The target was the mitochondrial 10 kDa heat shock protein of jawed vertebrates (Gnathostomata).

Target sequence: MAGQAFRKFLPLFDRVLVERSAAETVTKGGIMLPEKSQGKVLQATVVAVGSGGKGKSGEIEPVSVKVGDKVLLPEYGGTKVVLDDKDYFLFRDSDILGKYVD

Starting minibinder sequence: GNEESEEEREDRIIRHMAIELAEDLAELAELMRNGGSPEEIEMLRMIIRLLAEQLMERMRRKAAQ

Predicted structure:
């Protein structure tokens, strides 16, 4: 990866910065979802990660994801961070529901 | 089926943000107490500011409705 990913924002500790995928109003099978169900879980791509959380013994526990991972987010949460006119979202590592693996 | 109103969904979001803000503030207090670096403290303060601003904006919008 080129060195331009995030020169202006490095997530602190156990935070992870993600870029959300576009919201979908259609199911996997092409069925239209009601607009009121827009609180559904969304996919995102990790763009930056913190150094990890600090345990009581002082050891650093690395976050569970890495830059480039596709992850599953909860329906609510995340702090919006606008960088270079793009929306990103900051999540705690523990709030990420999972990551997709190849 | 059974659906949550937009007002109820907004309340849930506000509650979640308020809980997260309280947790971040507690982390800041601990960092300051335990001698965290100035860089760590400043960054956490910025994260807290962003969250608080977004929470207040939602509360203001809700109150206007």
């Amino acid at each position: 990866m080129a060195g331009q990913a995030f020169r202006k924002f490095l997530p602190l500790f156990d935070r992870v910065l993600v870029e959300r995928s576009a919201a979908e109003t259609v199911t996997k099978g092409g069925i239209m979802l009601p607009e009121k169900s827009q609180g559904k879980v969304l996919q995102a791509t990790v763009v930056a990660v913190g150094s990890g959380g600090k345990g009581k013994s002082g050891e650093i526990e690395p976050v569970s994801v890495k830059v480039g991972d596709k992850v599953l987010l909860p329906e609510y949460g995340g702090t919006k961070v606008v960088l270079d006119d793009k929306d990103y979202f900051l999540f705690r590592d523990s709030d990420i529901l999972g990551k997709y693996v190849d | 089926g059974n659906e949550e109103s937009e007002e109820e969904r907004e309340d849930r979001i506000i509650r979640h943000m308020a809980i997260e803000l309280a947790e971040d503030l507690a982390e800041l207090a601990e960092l300051m107490r335990n001698g965290g670096s100035p860089e760590e403290i400043e960054m956490l303060r910025m994260i807290i500011r962003l969250l608080a601003e977004q929470l207040m904006e939602r509360m203001r919008r809700k109150a206007a409705q």

None of these binders was made or assayed, and all structures and effects on binding are predictions.

The first design carried E20L/E23R, both in the binder's first helix. Glu20 had grazed target Gly78 and Thr79, and Glu23 had grazed target Arg92. The pair was expected to enhance affinity, and this design became the parent, the basis for further substitutions and comparisons. Leu20 lay lightly against target Gly77, Thr79, Arg92 and Asp95, while Arg23 formed a salt bridge with Asp95 despite the nearby positive charge of Arg92. Better charge pairing around Asp95 may explain the gain, though neither substitution was tried alone.

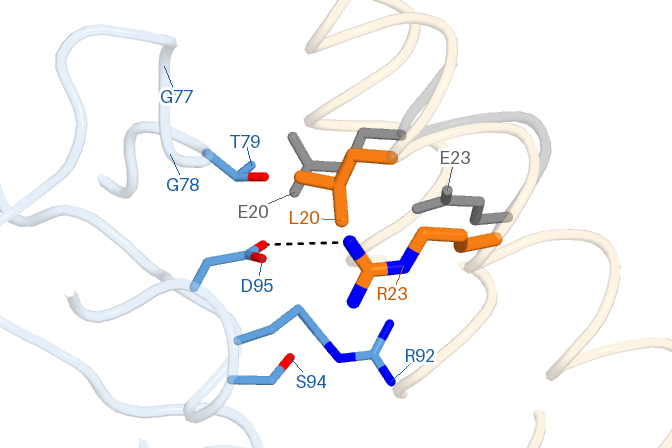
E20L/E23R near target Gly77, Thr79, Arg92 and Asp95, with old side chains in gray, new ones in orange and target residues in blue. Only one of the repeated predictions is pictured each time, with dashes for its possible hydrogen bonds; the description keeps to bonds found in a majority of the models.

D24N/Q54N altered both helices. Binder Asp24 had formed salt bridges with target Arg15 and Arg92; Gln54, in the second helix, had rested against target Thr79 and Lys80 and hydrogen-bonded to the Lys80 backbone. The design was expected to reduce affinity sharply. It could not be placed reliably on the target, so no contacts were available to apportion the loss.

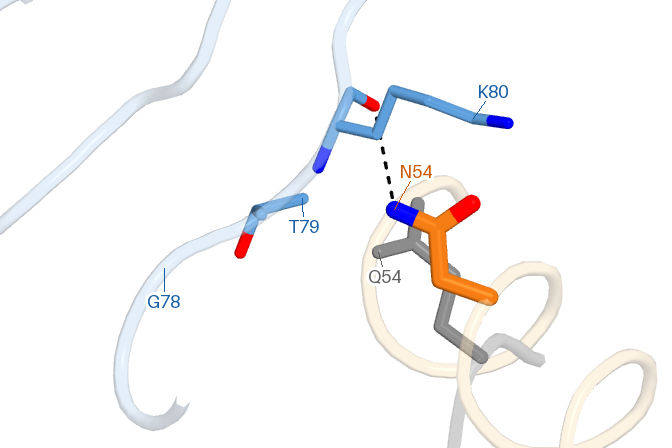
Q54N beside target Gly78, Thr79 and Lys80.

Q54N was then made alone, shortening the side chain that reached the backbone of target Lys80. A reduction in affinity was expected. Asn54 only brushed target Thr79 and Lys80, without the hydrogen bond, and binder Met43 lost contact with target Phe9. Asparagine has the same amide as glutamine but one methylene fewer, which suggested that reach mattered here.

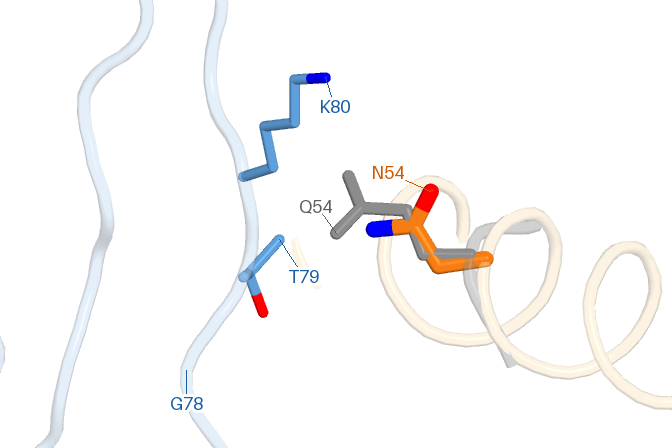
Q54N with target Thr79 and Lys80.

In M43F/Q54N, the same shortening accompanied replacement of Met43, a second-helix residue that had leaned on target Phe9 and Leu12. This combination was expected to reduce affinity greatly, and it yielded no dependable bound structure. The loss exceeded that of Q54N alone, hinting that the ring was poorly accommodated in this setting.

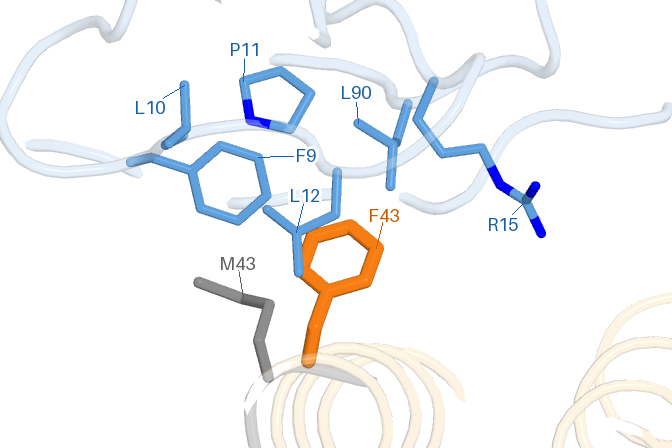
M43F among target Phe9, Pro11, Leu12 and Leu90.

L51D/Q54R put two charges on the second helix, where Leu51 had lightly touched target Thr79 and Gln54 had bonded to the backbone of target Lys80. Together they were expected to reduce affinity. Asp51 hydrogen-bonded to target Thr79 and Arg54 to the backbone of target Gly78, but the binder shifted, and its Asp24 and Glu27 lost their salt bridges to target Arg15. The new bonds apparently did not repay the rearrangement.

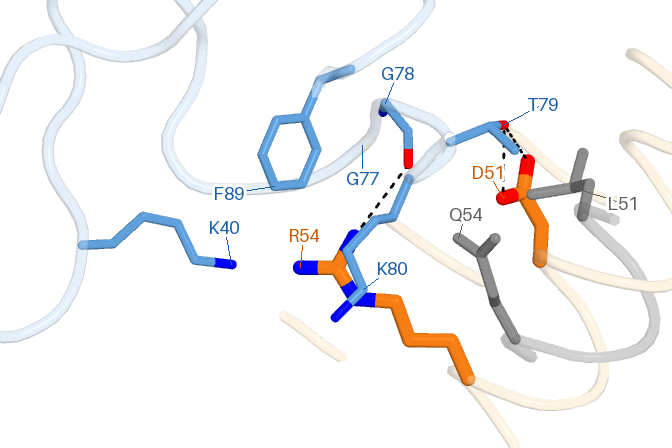
L51D/Q54R near target Gly78, Thr79 and Lys80.

E40G/M43F changed neighboring turns of the second helix. Glu40 had lain against target Leu12 and Phe13, and Met43 against target Phe9 and Leu12. Enhanced affinity was expected, and the design became the parent. Gly40 made little contact, whereas Phe43 nestled among target Phe9, Pro11, Leu12, Phe13, Arg15 and Leu90. Binder Leu44 traded target Leu12 for Phe13. Removing the glutamate may have let the ring settle into this largely nonpolar patch, although the two contributions were not separated.

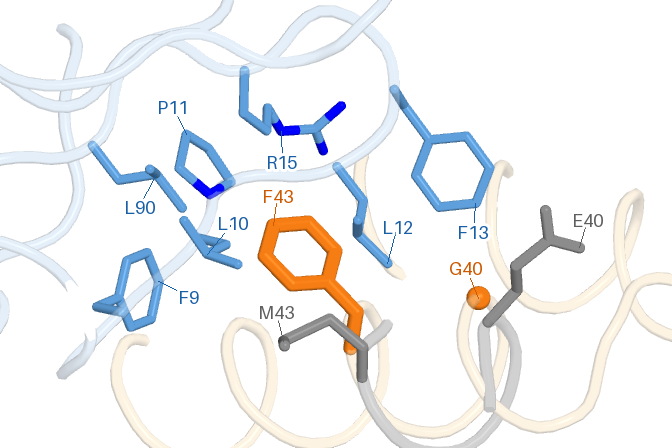
E40G/M43F with the target loop from Phe9 to Phe13, Arg15 and Leu90.

R23K/Q54N replaced the arginine that paired with target Asp95 and lay along target Arg92, as well as the glutamine bonded to target Lys80. The expected reduction in affinity was large. Lys23 merely skimmed Arg92, Asn54 kept no lasting contact, and binder Leu31 and Phe43 parted from target Phe13 and Leu90, respectively. Positive charge alone seemed insufficient to preserve arginine's contacts.

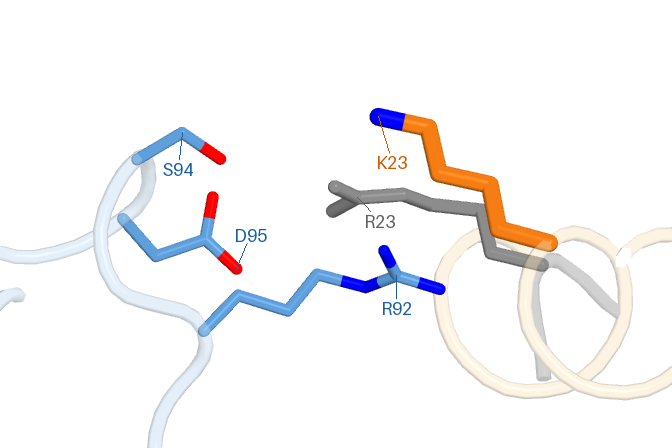
R23K beside target Arg92, Ser94 and Asp95.

D24N/P38R neutralized the aspartate bridging target Arg15 and Arg92 and replaced a second-helix proline that lay off the interface. Affinity was expected to stay about the same, and the parent was retained. Asn24 hydrogen-bonded to Arg15, while Arg38 found no regular partner. A short amide could apparently stand in for the acid, unless Arg38 masked a loss.

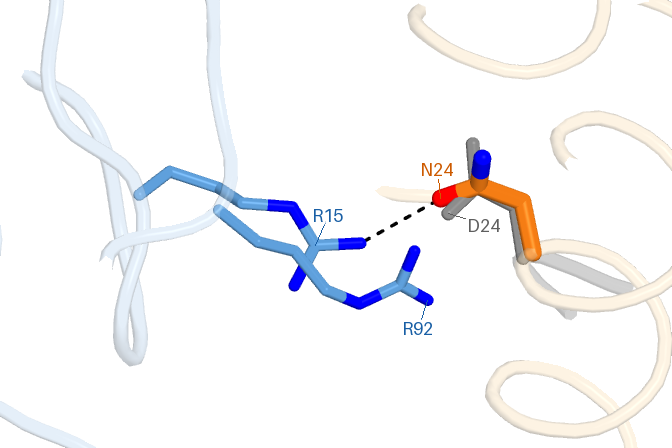
D24N with target Arg15 and Arg92.

The next design was R9K/G40L. Arg9, in the first helix, had formed a salt bridge with target Glu75, and Gly40 had sat close to target Leu12 and Phe13. These substitutions were expected to reduce affinity. Lys9 only grazed target Gly39; Leu40 met target Phe13, but binder Leu31, Phe43 and Leu44 all lost their hold on that ring. The missing salt bridge, crowding around Phe13, or both could have been responsible.

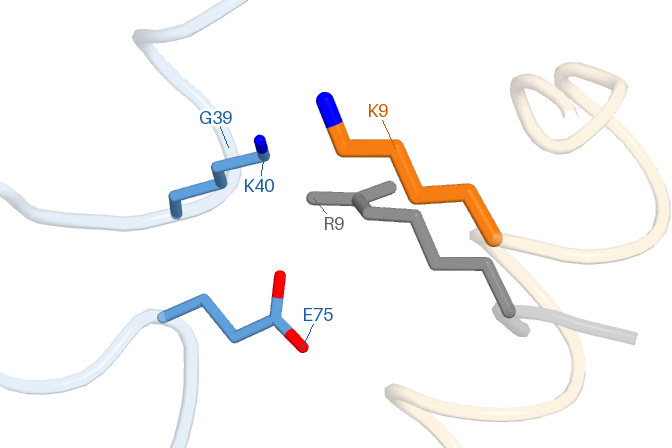
R9K near target Gly39, Lys40 and Glu75.

I13L/F43S exchanged a first-helix isoleucine at the edge of target Glu75 and removed the ring seated between target Phe9, Phe13 and Leu90. A severe reduction in affinity was expected, and no trustworthy binding orientation emerged. Small, polar serine was the likelier cause, since it could cover little of that patch, but its effect was not isolated.

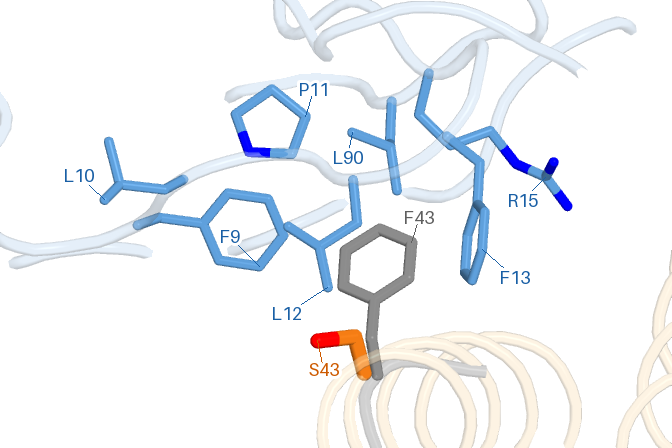
F43S laid onto the parent's pose, with target Phe9, Leu12, Phe13 and Leu90.

Q54N was tried alone in the current parent, whose Gln54 still bonded to the backbone of target Lys80. It was expected to reduce affinity. Asn54 stayed against Lys80 but lacked the hydrogen bond, consistent with a side chain too short for the site.

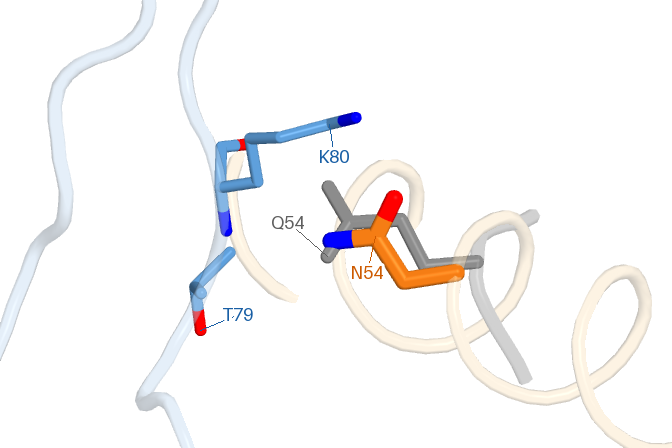
Q54N next to target Thr79 and Lys80.

R23W/E27F placed aromatic rings on the first helix. Arg23 had paired with target Asp95, and Glu27 with target Arg15 and Arg92, although it also lay near target Asp14. The design was expected to reduce affinity substantially. Trp23 made only glancing contact with the two arginines, Phe27 rested on target Phe13, and binder Asp24 lost its bridge to Arg92. The added nonpolar contact probably could not replace the network of charges.

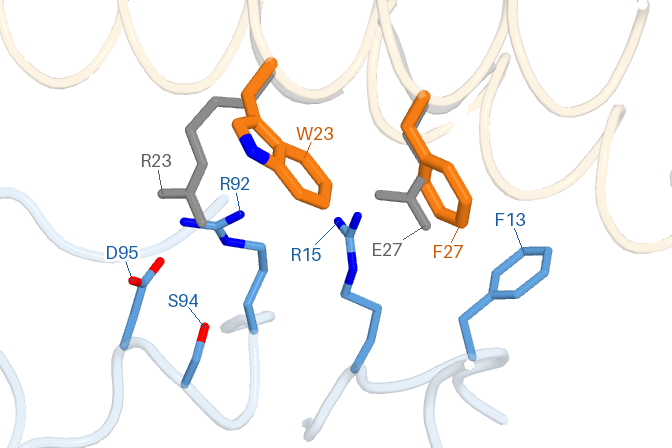
R23W/E27F among target Phe13, Arg15, Arg92 and Asp95.

R23Q/F43I changed both the partner of target Asp95 and the ring covering the target's Phe9 to Phe13 loop. Greatly reduced affinity was expected, with no reliable model of the complex. Glutamine lacks arginine's charge and branched isoleucine lacks phenylalanine's broad face, so either might have contributed.

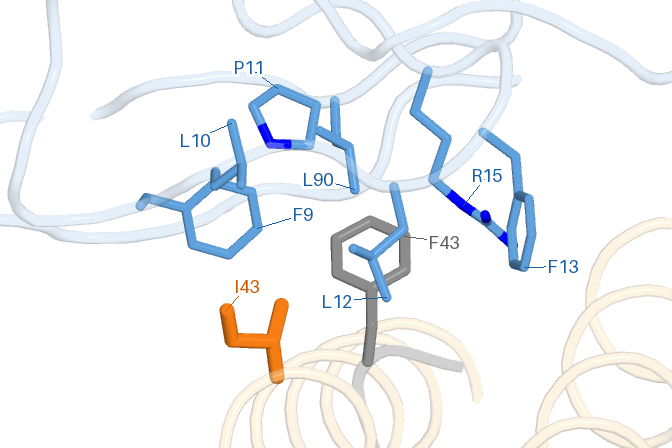
F43I with target Phe9, Leu12, Phe13 and Leu90.

E4L/M46Q involved Glu4, in a binder loop outside the interface, and Met46, a second-helix residue touching target Phe9. Essentially no change in affinity was expected, and neither substitution was kept. Neither Leu4 nor Gln46 engaged the target consistently, suggesting that the methionine's contact was dispensable.

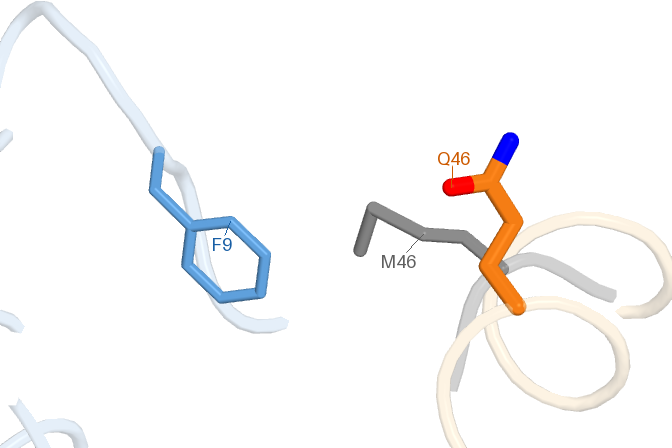
M46Q beside target Phe9.

L20E/Q54N restored the original glutamate where Leu20 had covered target Gly77, and shortened the glutamine at target Lys80. The pair was expected to reduce affinity. Glu20 gained a salt bridge to target Arg92 but approached the like charge of target Asp95; Asn54 scarcely reached Lys80, and binder Arg9 lost its bridge to target Glu75. Because Q54N alone gave a similar outcome, the cost of Glu20 remained uncertain.

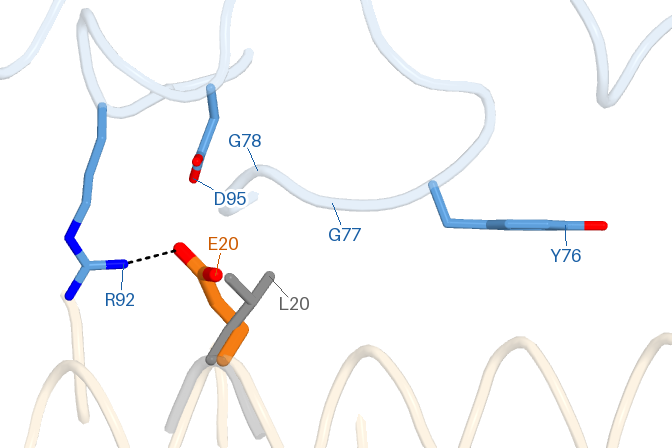
L20E near target Gly77, Arg92 and Asp95.

R12A/D24Q removed two charges from the first helix: Arg12 had paired with target Glu75, and Asp24 with target Arg15 and Arg92. Reduced affinity was expected. Ala12 made no persistent contact, and Gln24 hydrogen-bonded to Arg15. Since Asn24 had been tolerated with a similar bond, the loss may have come from removing Arg12 or from glutamine's extra length.

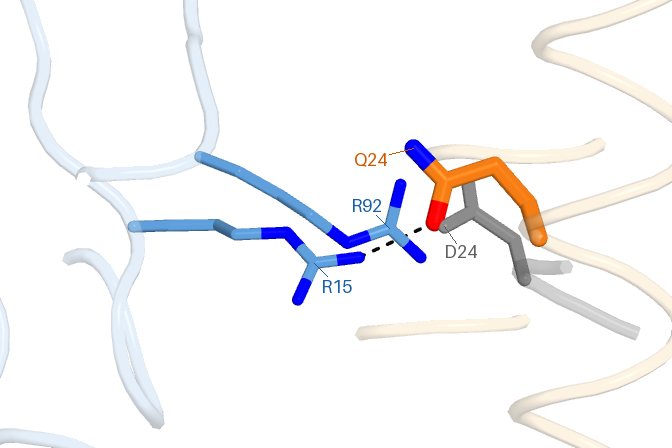
D24Q with target Arg15 and Arg92.

H16E replaced a first-helix histidine that lay against target Tyr76. This substitution was expected to enhance affinity, and it was carried into the new parent. Glu16 remained against Tyr76, and binder Ile47 gained contact with target Thr79. That contact had also appeared in designs that did not improve, so the contacts did not explain the gain. A more favorable local balance of charge was one possibility.

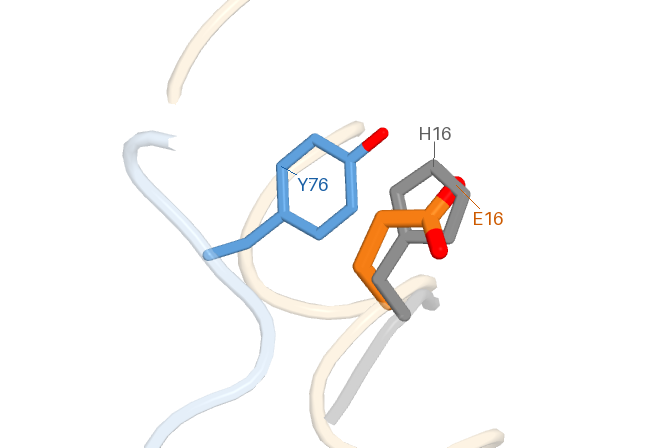
H16E beside target Tyr76.

In this parent, Q54N again shortened the residue that both touched target Lys80 and bonded to its backbone. The change was expected to reduce affinity. This time Asn54 kept the hydrogen bond but lost the close packing. Across the three parents, glutamine seemed long enough to do both, whereas asparagine managed at most one.

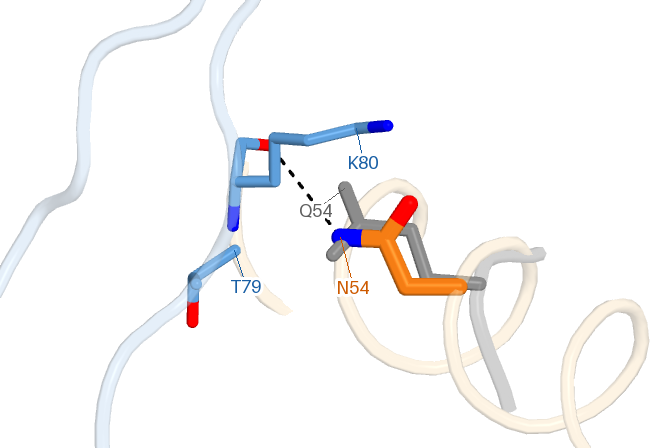
Q54N alongside target Thr79 and Lys80.

L51D introduced an acid where Leu51 had lightly met target Gly78 and Thr79. It was expected to reduce affinity. Asp51 pressed against Thr79 and hydrogen-bonded to it, but nearby contacts rearranged: binder Ile47 left Thr79, and binder Arg12 lost its bridge to target Glu75. The cost of drawing a carboxylate out of water may have outweighed the new bond.

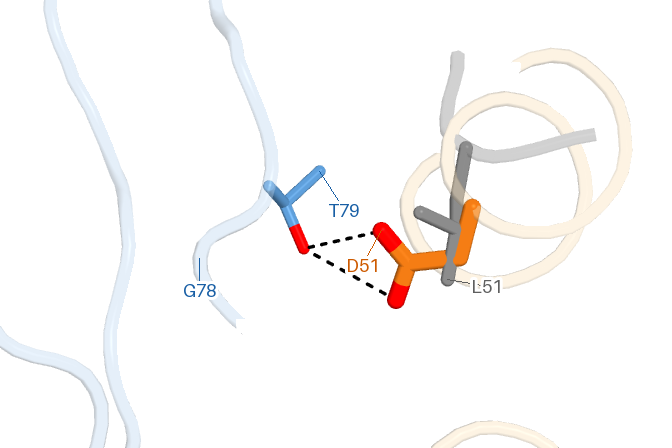
L51D with target Gly78 and Thr79.

The best design overall carried H16E/E20L/E23R/E40G/M43F, which together were expected to enhance affinity greatly over the starting minibinder.

Final sequence: GNEESEEEREDRIIREMAILLARDLAELAELMRNGGSPEGIEFLRMIIRLLAEQLMERMRRKAAQ

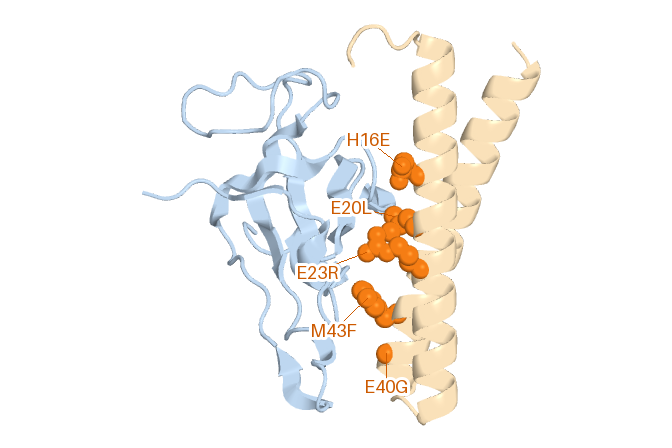
The final complex, with the target in pale blue, the binder in pale orange and side chains that differ from the start as orange spheres.

The predictions favored a binder that matched both the nonpolar and the charged parts of this site. At the target's Phe9 to Phe13 loop and Leu90, they favored phenylalanine at binder position 43 together with glycine at 40, flanked by nonpolar Leu31, Leu44 and Ile47. On the first helix, they favored arginine at 23 facing target Asp95, acids at 24 and 27 facing target Arg15 and Arg92, and arginines at 9 and 12 facing target Glu75, although asparagine appeared tolerable at 24. Along target Tyr76 to Lys80, the preferred binder residues were Glu16, Leu20, Leu51 and Gln54. Only positions 16, 51 and 54 were examined singly; the other preferences rested on paired substitutions.

The predictions disfavored shortening Gln54 or placing aspartate at 51, as well as designs that removed the ring at 43, replaced Arg23, or exchanged salt bridges for aromatic bulk. A new hydrogen bond was no assurance of higher predicted affinity when it came at the expense of established contacts.